Biochemist: The target is a putative phage metallopeptidase domain-containing protein from a Candidatus Woesearchaeota archaeon: MVEYTEAPELKERAIKIAGKLNLAHIDFDRVHFYRYTCDTRTCAKITGFFKTLQLAYPHINPFYVITFNDKNFSRVSEQEQNQTILHELLHIPKTFSGEFSKIAHSKIYKKSREFI

The starting binder is a nanobody, numbered sequentially along its chain: QVQLVESGGGLVQAGGSLRLSCAASGRDIDDAEMGWFRQAPGKEREIVGAIDYLGLRTYYADSVRGRVTISRDYAQNTVYLQMNSLKPEDTAVYYCAAAEGRFYRLGTNPDEYDYWGQGTQVTVSS

A model of the two together, with the target as the first chain:
């Protein structure tokens, strides 16, 4: 059984990255960060409160959850960790709809390697 | 949901070349890990190669190393497999696959991929 625990230190890292890259639309009270350990190869994943879920729960505002496989996330370099965090944040659209936005691959990833 | 469509297969003489394409529709795959697999009659589906979401890391199976190249075109939402010096043992149905998420290593097992195309036949005559 996989257990999830809150990851406040990863939330703090994400806030710093968002600030450096001026991702001002991200409301971190509505983005939740968890860690777990599992034998899959996954490092991180983002899940949105998608529109189809909102049909069942129309009074719940959209939010996002980012999960980190602690075993695997620690295996990559700090730069790769920062790029992974940035990539997950870039899924969050300015509308904060609970859906995913298209990622501007070349511009943001190049910038993150220079400053994170 | 994403749909993956392979193209570029066909009949080719031994020693020839083919370029396979994998176009995504529905959702973008520009942040996904992409793999190429193949399956010959009576055999298990096997890895040919994989490329990470940044297009920086690649993996190639020993049986094709030096003869194939995987590349990505983010603007066209397409992944390519260039195959050179083709041999009759390369005859197979070739599949494109995508995996969502961030990973510490490229996936070489079919079970590690979430979405699959329907395949394109490559036949290499002697």
């Amino acid at each position: 059984m996989v257990e999830y625990t809150e990851a406040p230190e990863l939330k703090e890292r994400a806030i710093k990255i968002a600030g450096k890259l001026n991702l001002a639309h991200i409301d971190f009270d509505r983005v939740h960060f968890y860690r777990y350990t599992c034998d899959t190869r996954t490092c991180a994943k983002i899940t949105g409160f998608f529109k189809t879920l909102q049909l069942a729960y129309p009074h719940i505002n959209p939010f996002y959850v980012i999960t980190f496989n602690d075993k695997n996330f620690s295996r990559v370099s700090e730069q790769e960790q920062n790029q992974t965090i940035l990539h997950e944040l870039l899924h969050i659209p300015k509308t904060f709809s609970g859906e995913f936005s298209k990622i501007a691959h070349s511009k943001i990833y190049k910038k993150s390697r220079e400053f994170i | 949901q994403v749909q993956l469509v392979e193209s570029g297969g066909g009949l080719v003489q031994a020693g020839g070349s083919l370029r396979l394409s994998c176009a995504a529709s529905g959702r973008d795959i520009d942040d996904a890990e992409m793999g190429w697999f193949r399956q010959a009659p009576g055999k298990e589906r096997e890895i040919v190669g994989a490329i990470d979401y940044l297009g920086l890391r690649t993996y190639y199976a020993d049986s094709v190393r030096g003869r194939v190249t995987i590349s990505r075109d983010y603007a066209q939402n397409t992944v390519y497999l260039q195959m050179n010096s083709l041999k009759p043992e390369d005859t197979a149905v070739y599949y494109c696959a995508a995996a969502e998420g961030r990973f510490y290593r490229l996936g070489t097992n079919p079970d590690e991929y979430d979405y699959w195309g329907q395949g394109t036949q490559v036949t290499v005559s002697s």

How does it sit?

Structural biologist: The structures and binding effects are all predictions, and they may be mistaken. CDR3 pairs its backbone with target Arg41, Cys43 and Ala44, while binder Glu33 and Glu112 form salt bridges to Arg41. Along the target's helices, binder Asp31 hydrogen-bonds to His87 and His91, and binder Arg57 pairs with Glu80.

Biochemist: What does the first round, Arg105→Trp in the binder's CDR3, do?

Structural biologist: Predicted affinity falls. Arg105 lies against target Arg41 and hydrogen-bonds to it through its backbone. Tryptophan removes a pairing of like charges, yet the binder can no longer be placed reliably, so the rigid ring may fit poorly.

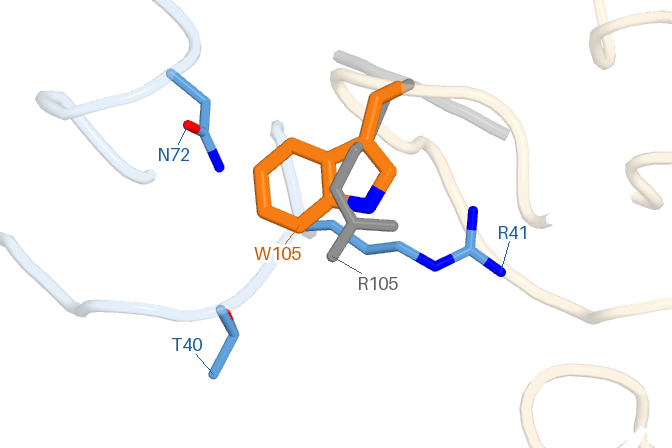
Arg105→Trp near target Thr40, Arg41 and Asn72, with the old side chain gray, the new one orange and target residues blue. In every panel, a dashed line is a polar contact in that particular model; the text goes by what most predictions agree on, which may be fewer bonds.

Biochemist: And Tyr53→His + Phe103→Arg + Gly107→Ala?

Structural biologist: The binder is far less likely to bind, by the model. Tyr53 in CDR2 rests on target His87; in CDR3, Phe103 covers target Arg41 and Thr42, and Gly107 grazes Arg41. The new pose is uncertain. Another positive charge beside Arg41 could hurt, but this round cannot separate the substitutions.

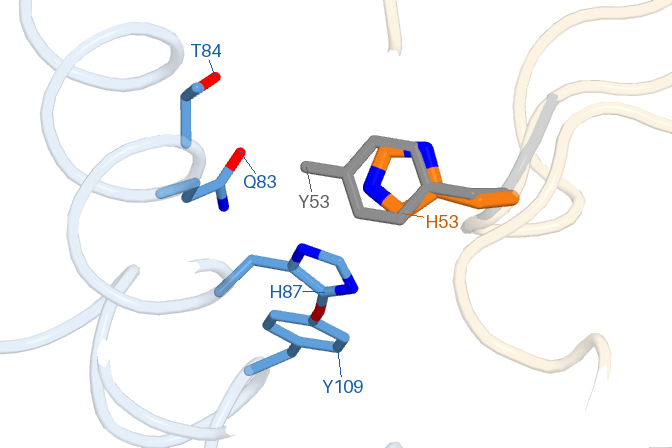
Tyr53→His, overlaid on the earlier pose, with target Gln83, Thr84, His87 and Tyr109.

Biochemist: What about Glu33→Pro + Phe103→Tyr + Tyr104→Phe?

Structural biologist: Predicted affinity falls sharply, and no dependable pose emerges. Proline cannot make the salt bridge from CDR1's Glu33 to target Arg41. Phenylalanine lacks the hydroxyl with which Tyr104 probably hydrogen-bonds to target Arg75, while position 103 gains one. Any of these could contribute.

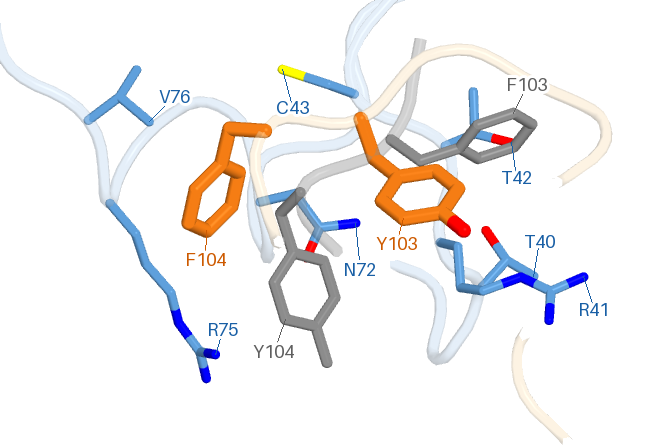
Tyr104→Phe and Phe103→Tyr near target Arg41, Thr42, Asn72 and Arg75.

Biochemist: How does Gly107→Ala fare alone?

Structural biologist: Predicted affinity is about unchanged, so the start remains the running best. Alanine, like glycine, only brushes target Arg41. Elsewhere, gains and losses seem to cancel: binder Arg102 gains a salt bridge to target Glu88, for example, while binder Glu112 loses some contact with Arg41. This suggests the second round's drop involves its other substitutions.

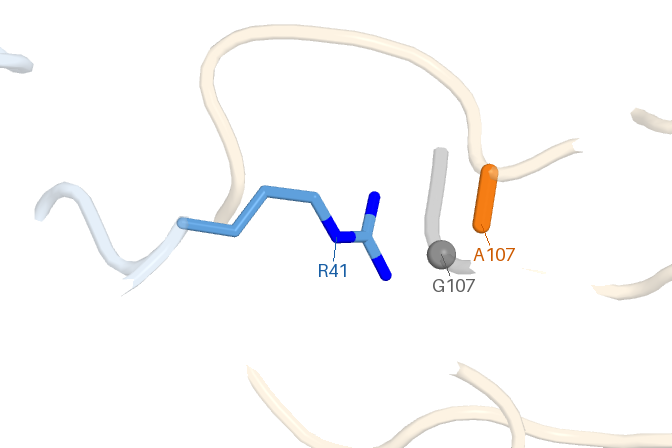
Gly107→Ala beside target Arg41.

Biochemist: Next is Arg102→Gly + Phe103→Arg + Arg105→Tyr, all in CDR3.

Structural biologist: Binding becomes much less likely in the model, with no trustworthy placement. Arg102 pairs its backbone with target Cys43 and Ala44 and lays its side chain against Thr84 and His87. Glycine removes that side chain and may loosen the loop, though two contacts with target Arg41 change as well.

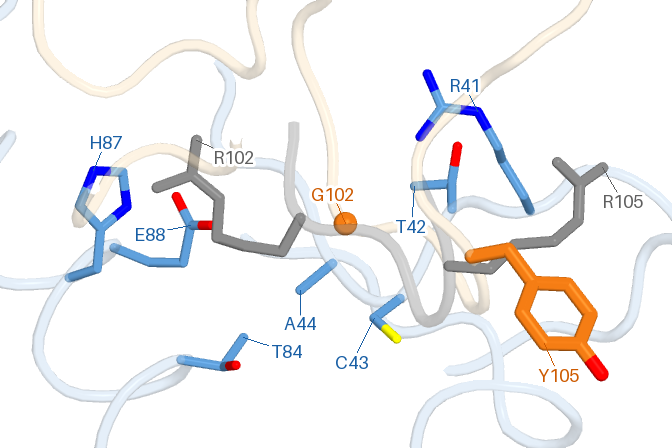
Arg102→Gly and Arg105→Tyr, overlaid on the earlier pose, with target Arg41, Cys43, Thr84 and His87.

Biochemist: And Asp31→Ser + Tyr104→His + Arg105→Lys?

Structural biologist: Predicted affinity falls, and the pose is unresolved. Serine may not replace the hydrogen bonds from CDR1's Asp31 to target His87 and His91, and histidine offers less surface to target Arg41, Asn72 and Arg75. Lysine keeps the charge at 105, but its own effect is unknown.

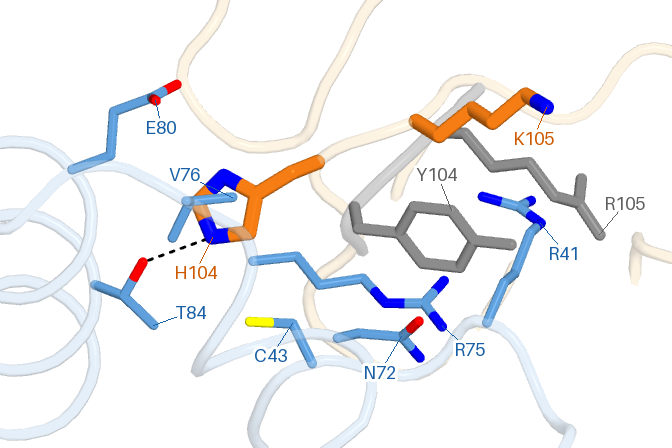
Tyr104→His and Arg105→Lys near target Arg41, Asn72 and Arg75.

Biochemist: What comes of Arg105→Ile + Leu106→Asn + Gly107→Tyr?

Structural biologist: A large fall in predicted affinity. Of these CDR3 neighbors, only Arg105 makes substantial contact with target Arg41. The model cannot settle on a pose, perhaps because branching at 105 and bulk at 107 reshape the loop.

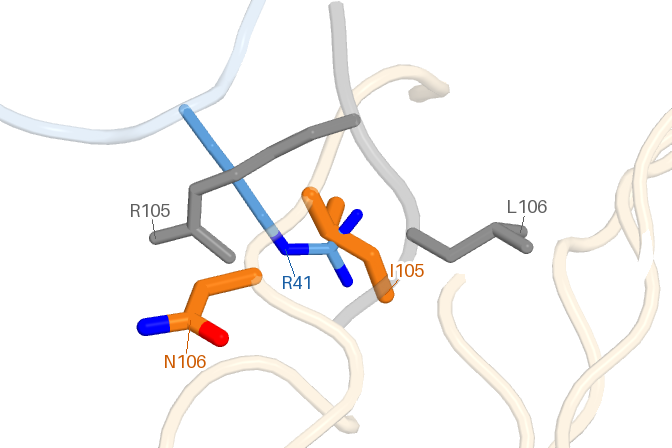
Arg105→Ile and Leu106→Asn, overlaid on the earlier pose, beside target Arg41.

Biochemist: And Gly107→Arg?

Structural biologist: By the model, this variant is far less likely to bind. The glancing contact with target Arg41 gives way to an uncertain pose. Since alanine is tolerated, I infer that the trouble is size, or positive charge near Arg41.

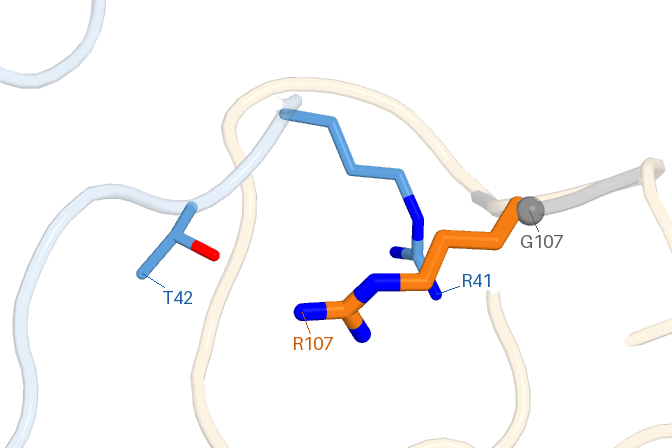
Gly107→Arg, overlaid on the earlier pose, near target Arg41 and Thr42.

Biochemist: What does Tyr53→Gly do in CDR2?

Structural biologist: Predicted affinity rises, making this the running best. The ring's contact with target His87 goes, and glycine only skims target His105, but binder Leu56 now meets target Tyr109. Removing the bulk may let CDR2 settle better against the helices.

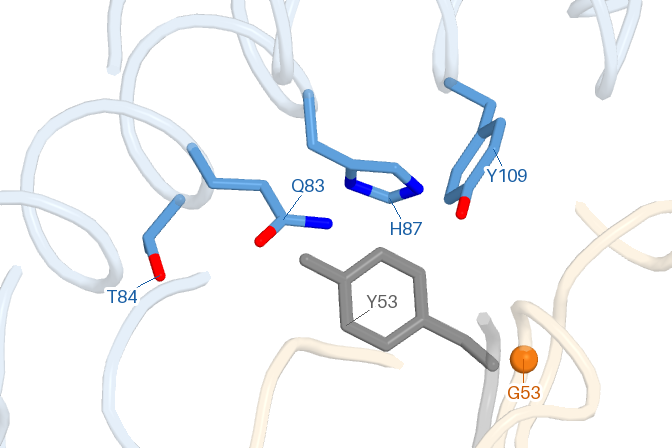
Tyr53→Gly with target Gln83, Thr84, His87 and Tyr109.

Biochemist: On that background, what about Ala99→Trp + Arg102→Ala + Glu112→Asp in CDR3?

Structural biologist: Predicted affinity falls steeply, leaving no reliable pose. Alanine shortens the side chain lying against target Thr84 and His87. Aspartate may be too short for Glu112's salt bridge to target Arg41, and tryptophan could crowd Arg41, which Ala99 hardly reaches. Their shares are unknown.

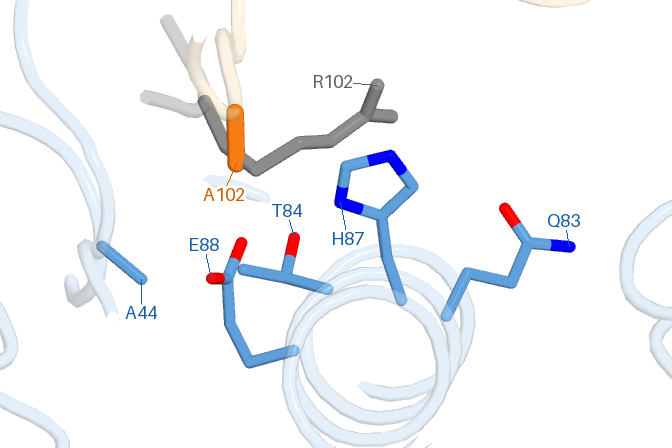
Arg102→Ala near target Ala44, Thr84, His87 and Glu88.

Biochemist: And Asp28→Ser + Asp52→Asn + Leu54→Pro?

Structural biologist: The model finds binding more likely, and all three carry forward in the new running best. The pose shifts. In CDR2, Asn52 hydrogen-bonds to target Glu80, which aspartate's charge would tend to repel, and Pro54 nestles against target Gln83, which leucine only grazed. In CDR1, Ser28 gives up contacts with target His91 and Phe100, while Asp30 gains hydrogen bonds to the backbone of target His105 and Ser106. Binder Leu56 leaves Tyr109. The credit belongs to the set.

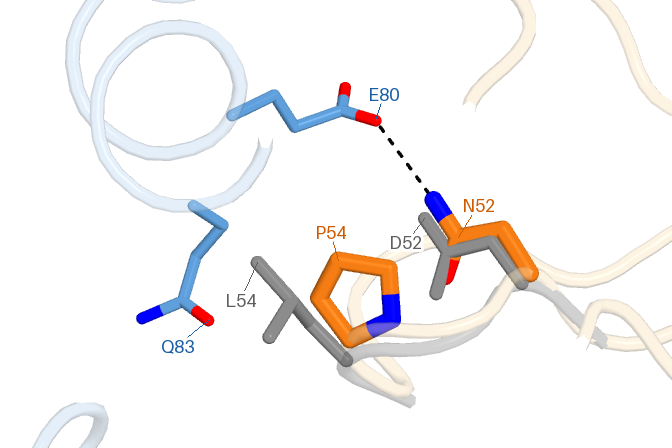
Leu54→Pro and Asp52→Asn with target Glu80 and Gln83, the old binder overlaid on the new pose.

Biochemist: How does Ala32→Tyr in CDR1 fare?

Structural biologist: Predicted affinity rises greatly, and this becomes the running best. Neither residue makes lasting contact with the target. However, binder Asp30 trades its hydrogen bonds to the target's backbone for packing against Tyr109 and a salt bridge with Arg113, and binder Asp31 gains contact with His87. The ring may act indirectly by shaping CDR1.

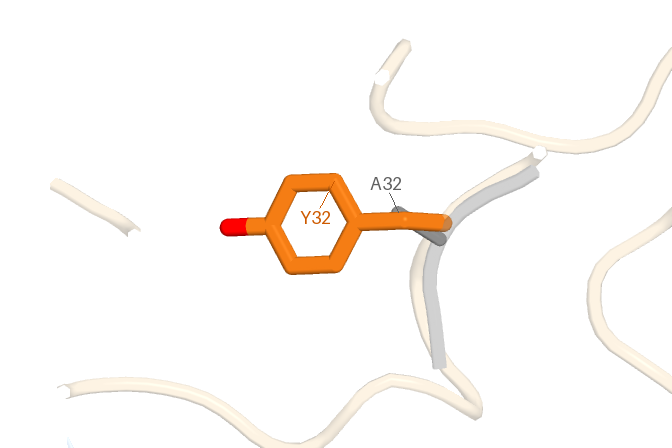
Ala32→Tyr, with no target residue close enough to be drawn.

Biochemist: What about Glu100→Gly + Gly101→Arg + Phe103→Ala in CDR3?

Structural biologist: Binding is far less likely, by the model, and the placement is doubtful. Glycine cannot keep Glu100's hydrogen bonds to target His87 and His91, and alanine strips the ring from target Arg41 and Thr42. Arginine adds bulk where Gly101 just brushes His87. Each is a plausible cost.

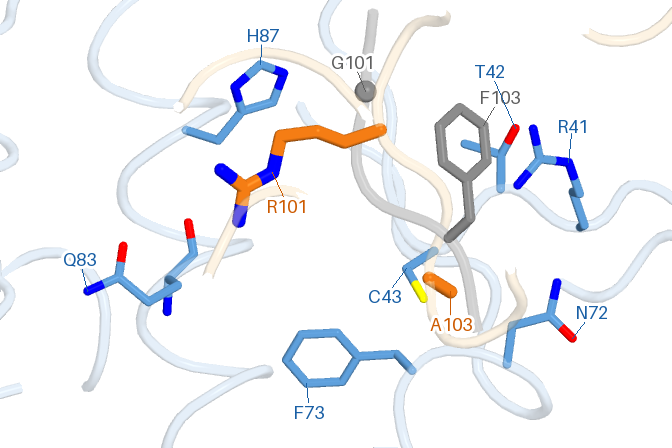
Phe103→Ala and Gly101→Arg, overlaid on the earlier pose, near target Arg41, Thr42 and His87.

Biochemist: And Asp30→Phe + Phe103→Trp + Arg105→Lys?

Structural biologist: Predicted affinity falls a long way, with no clear pose. Phenylalanine cannot keep Asp30's salt bridge to target Arg113, but the two substitutions beside target Arg41 could matter too.

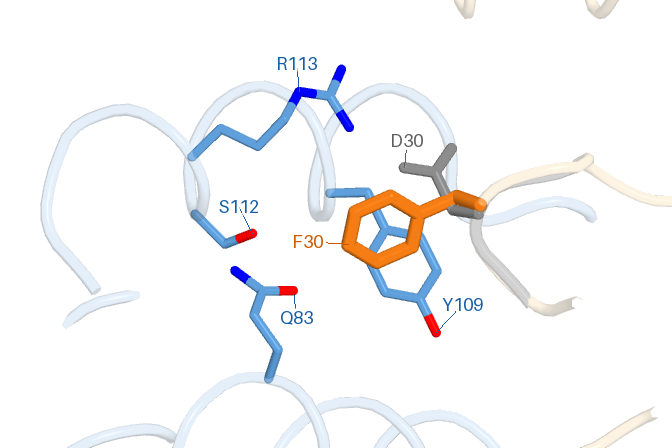
Asp30→Phe, overlaid on the earlier pose, near target Tyr109 and Arg113.

Biochemist: What does Arg102→Lys do alone?

Structural biologist: It makes binding much less likely in the model. Arg102 pairs its backbone with target Cys43 and lies against Thr84 and His87; with lysine, the pose becomes uncertain. Positive charge alone is apparently not enough.

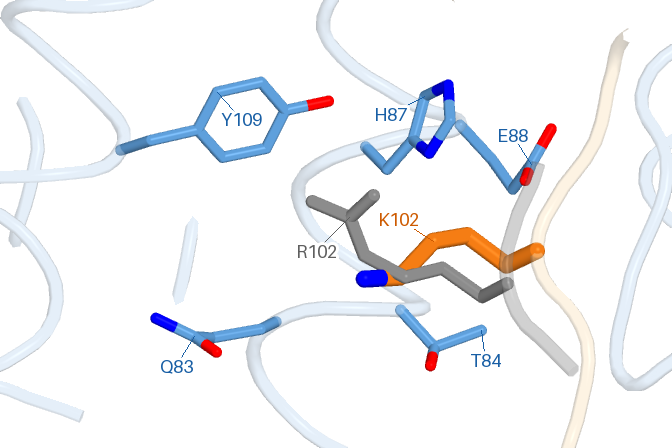
Arg102→Lys near target Thr84, His87 and Glu88.

Biochemist: And Arg102→Tyr?

Structural biologist: Predicted affinity falls sharply. Yet tyrosine keeps the contacts with target Cys43, Thr84 and His87 and adds backbone pairing with Ala44, while binder Asp31 loses its packing against target Tyr109. These contacts do not explain so large a drop.

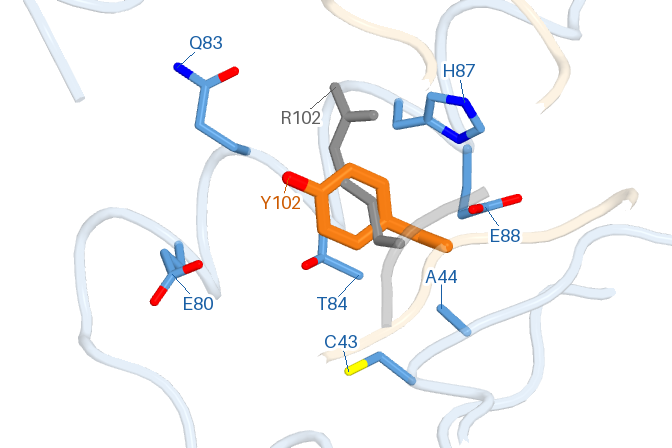
Arg102→Tyr with target Cys43, Ala44, Thr84 and His87.

Biochemist: Which design comes out best overall?

Structural biologist: The one carrying Asp28→Ser + Ala32→Tyr + Asp52→Asn + Tyr53→Gly + Leu54→Pro. Its predicted affinity is far above the start's, and its interface is modelled with confidence: QVQLVESGGGLVQAGGSLRLSCAASGRSIDDYEMGWFRQAPGKEREIVGAINGPGLRTYYADSVRGRVTISRDYAQNTVYLQMNSLKPEDTAVYYCAAAEGRFYRLGTNPDEYDYWGQGTQVTVSS

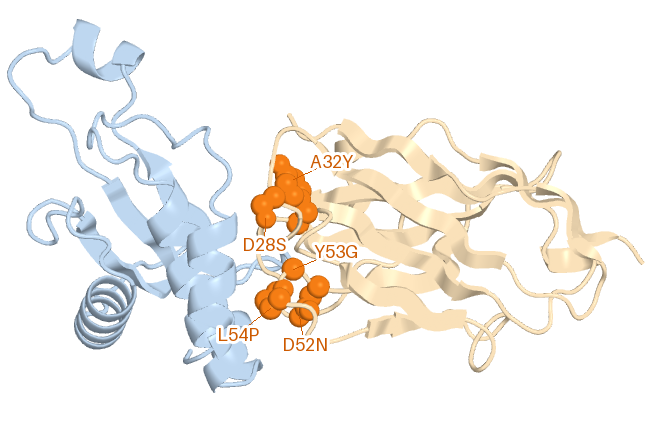
The final complex, target pale blue and binder pale orange, with side chains that differ from the start as orange spheres.

Biochemist: So what does this target want from a binder?

Structural biologist: The predictions favor a CDR3 that pairs its backbone with target Arg41 and Cys43. Binder Glu33 and Glu112 supply negative charge around Arg41, and Phe103, Tyr104 and Arg105 lie against it. Position 102 prefers arginine over lysine or tyrosine.

Along the helices, they favor binder Asp31 and Glu100 at target His87, Asp30 at target Arg113, and Arg57 with a neutral Asn52 at target Glu80. Several of these preferences rest only on contacts or combined substitutions. Glycine at binder 53 and tyrosine at 32 each help on their own, apparently by repositioning their neighbors, and Pro54 sits against target Gln83.

They argue against tryptophan at 105, arginine at 107, and changing several CDR3 contact residues at once.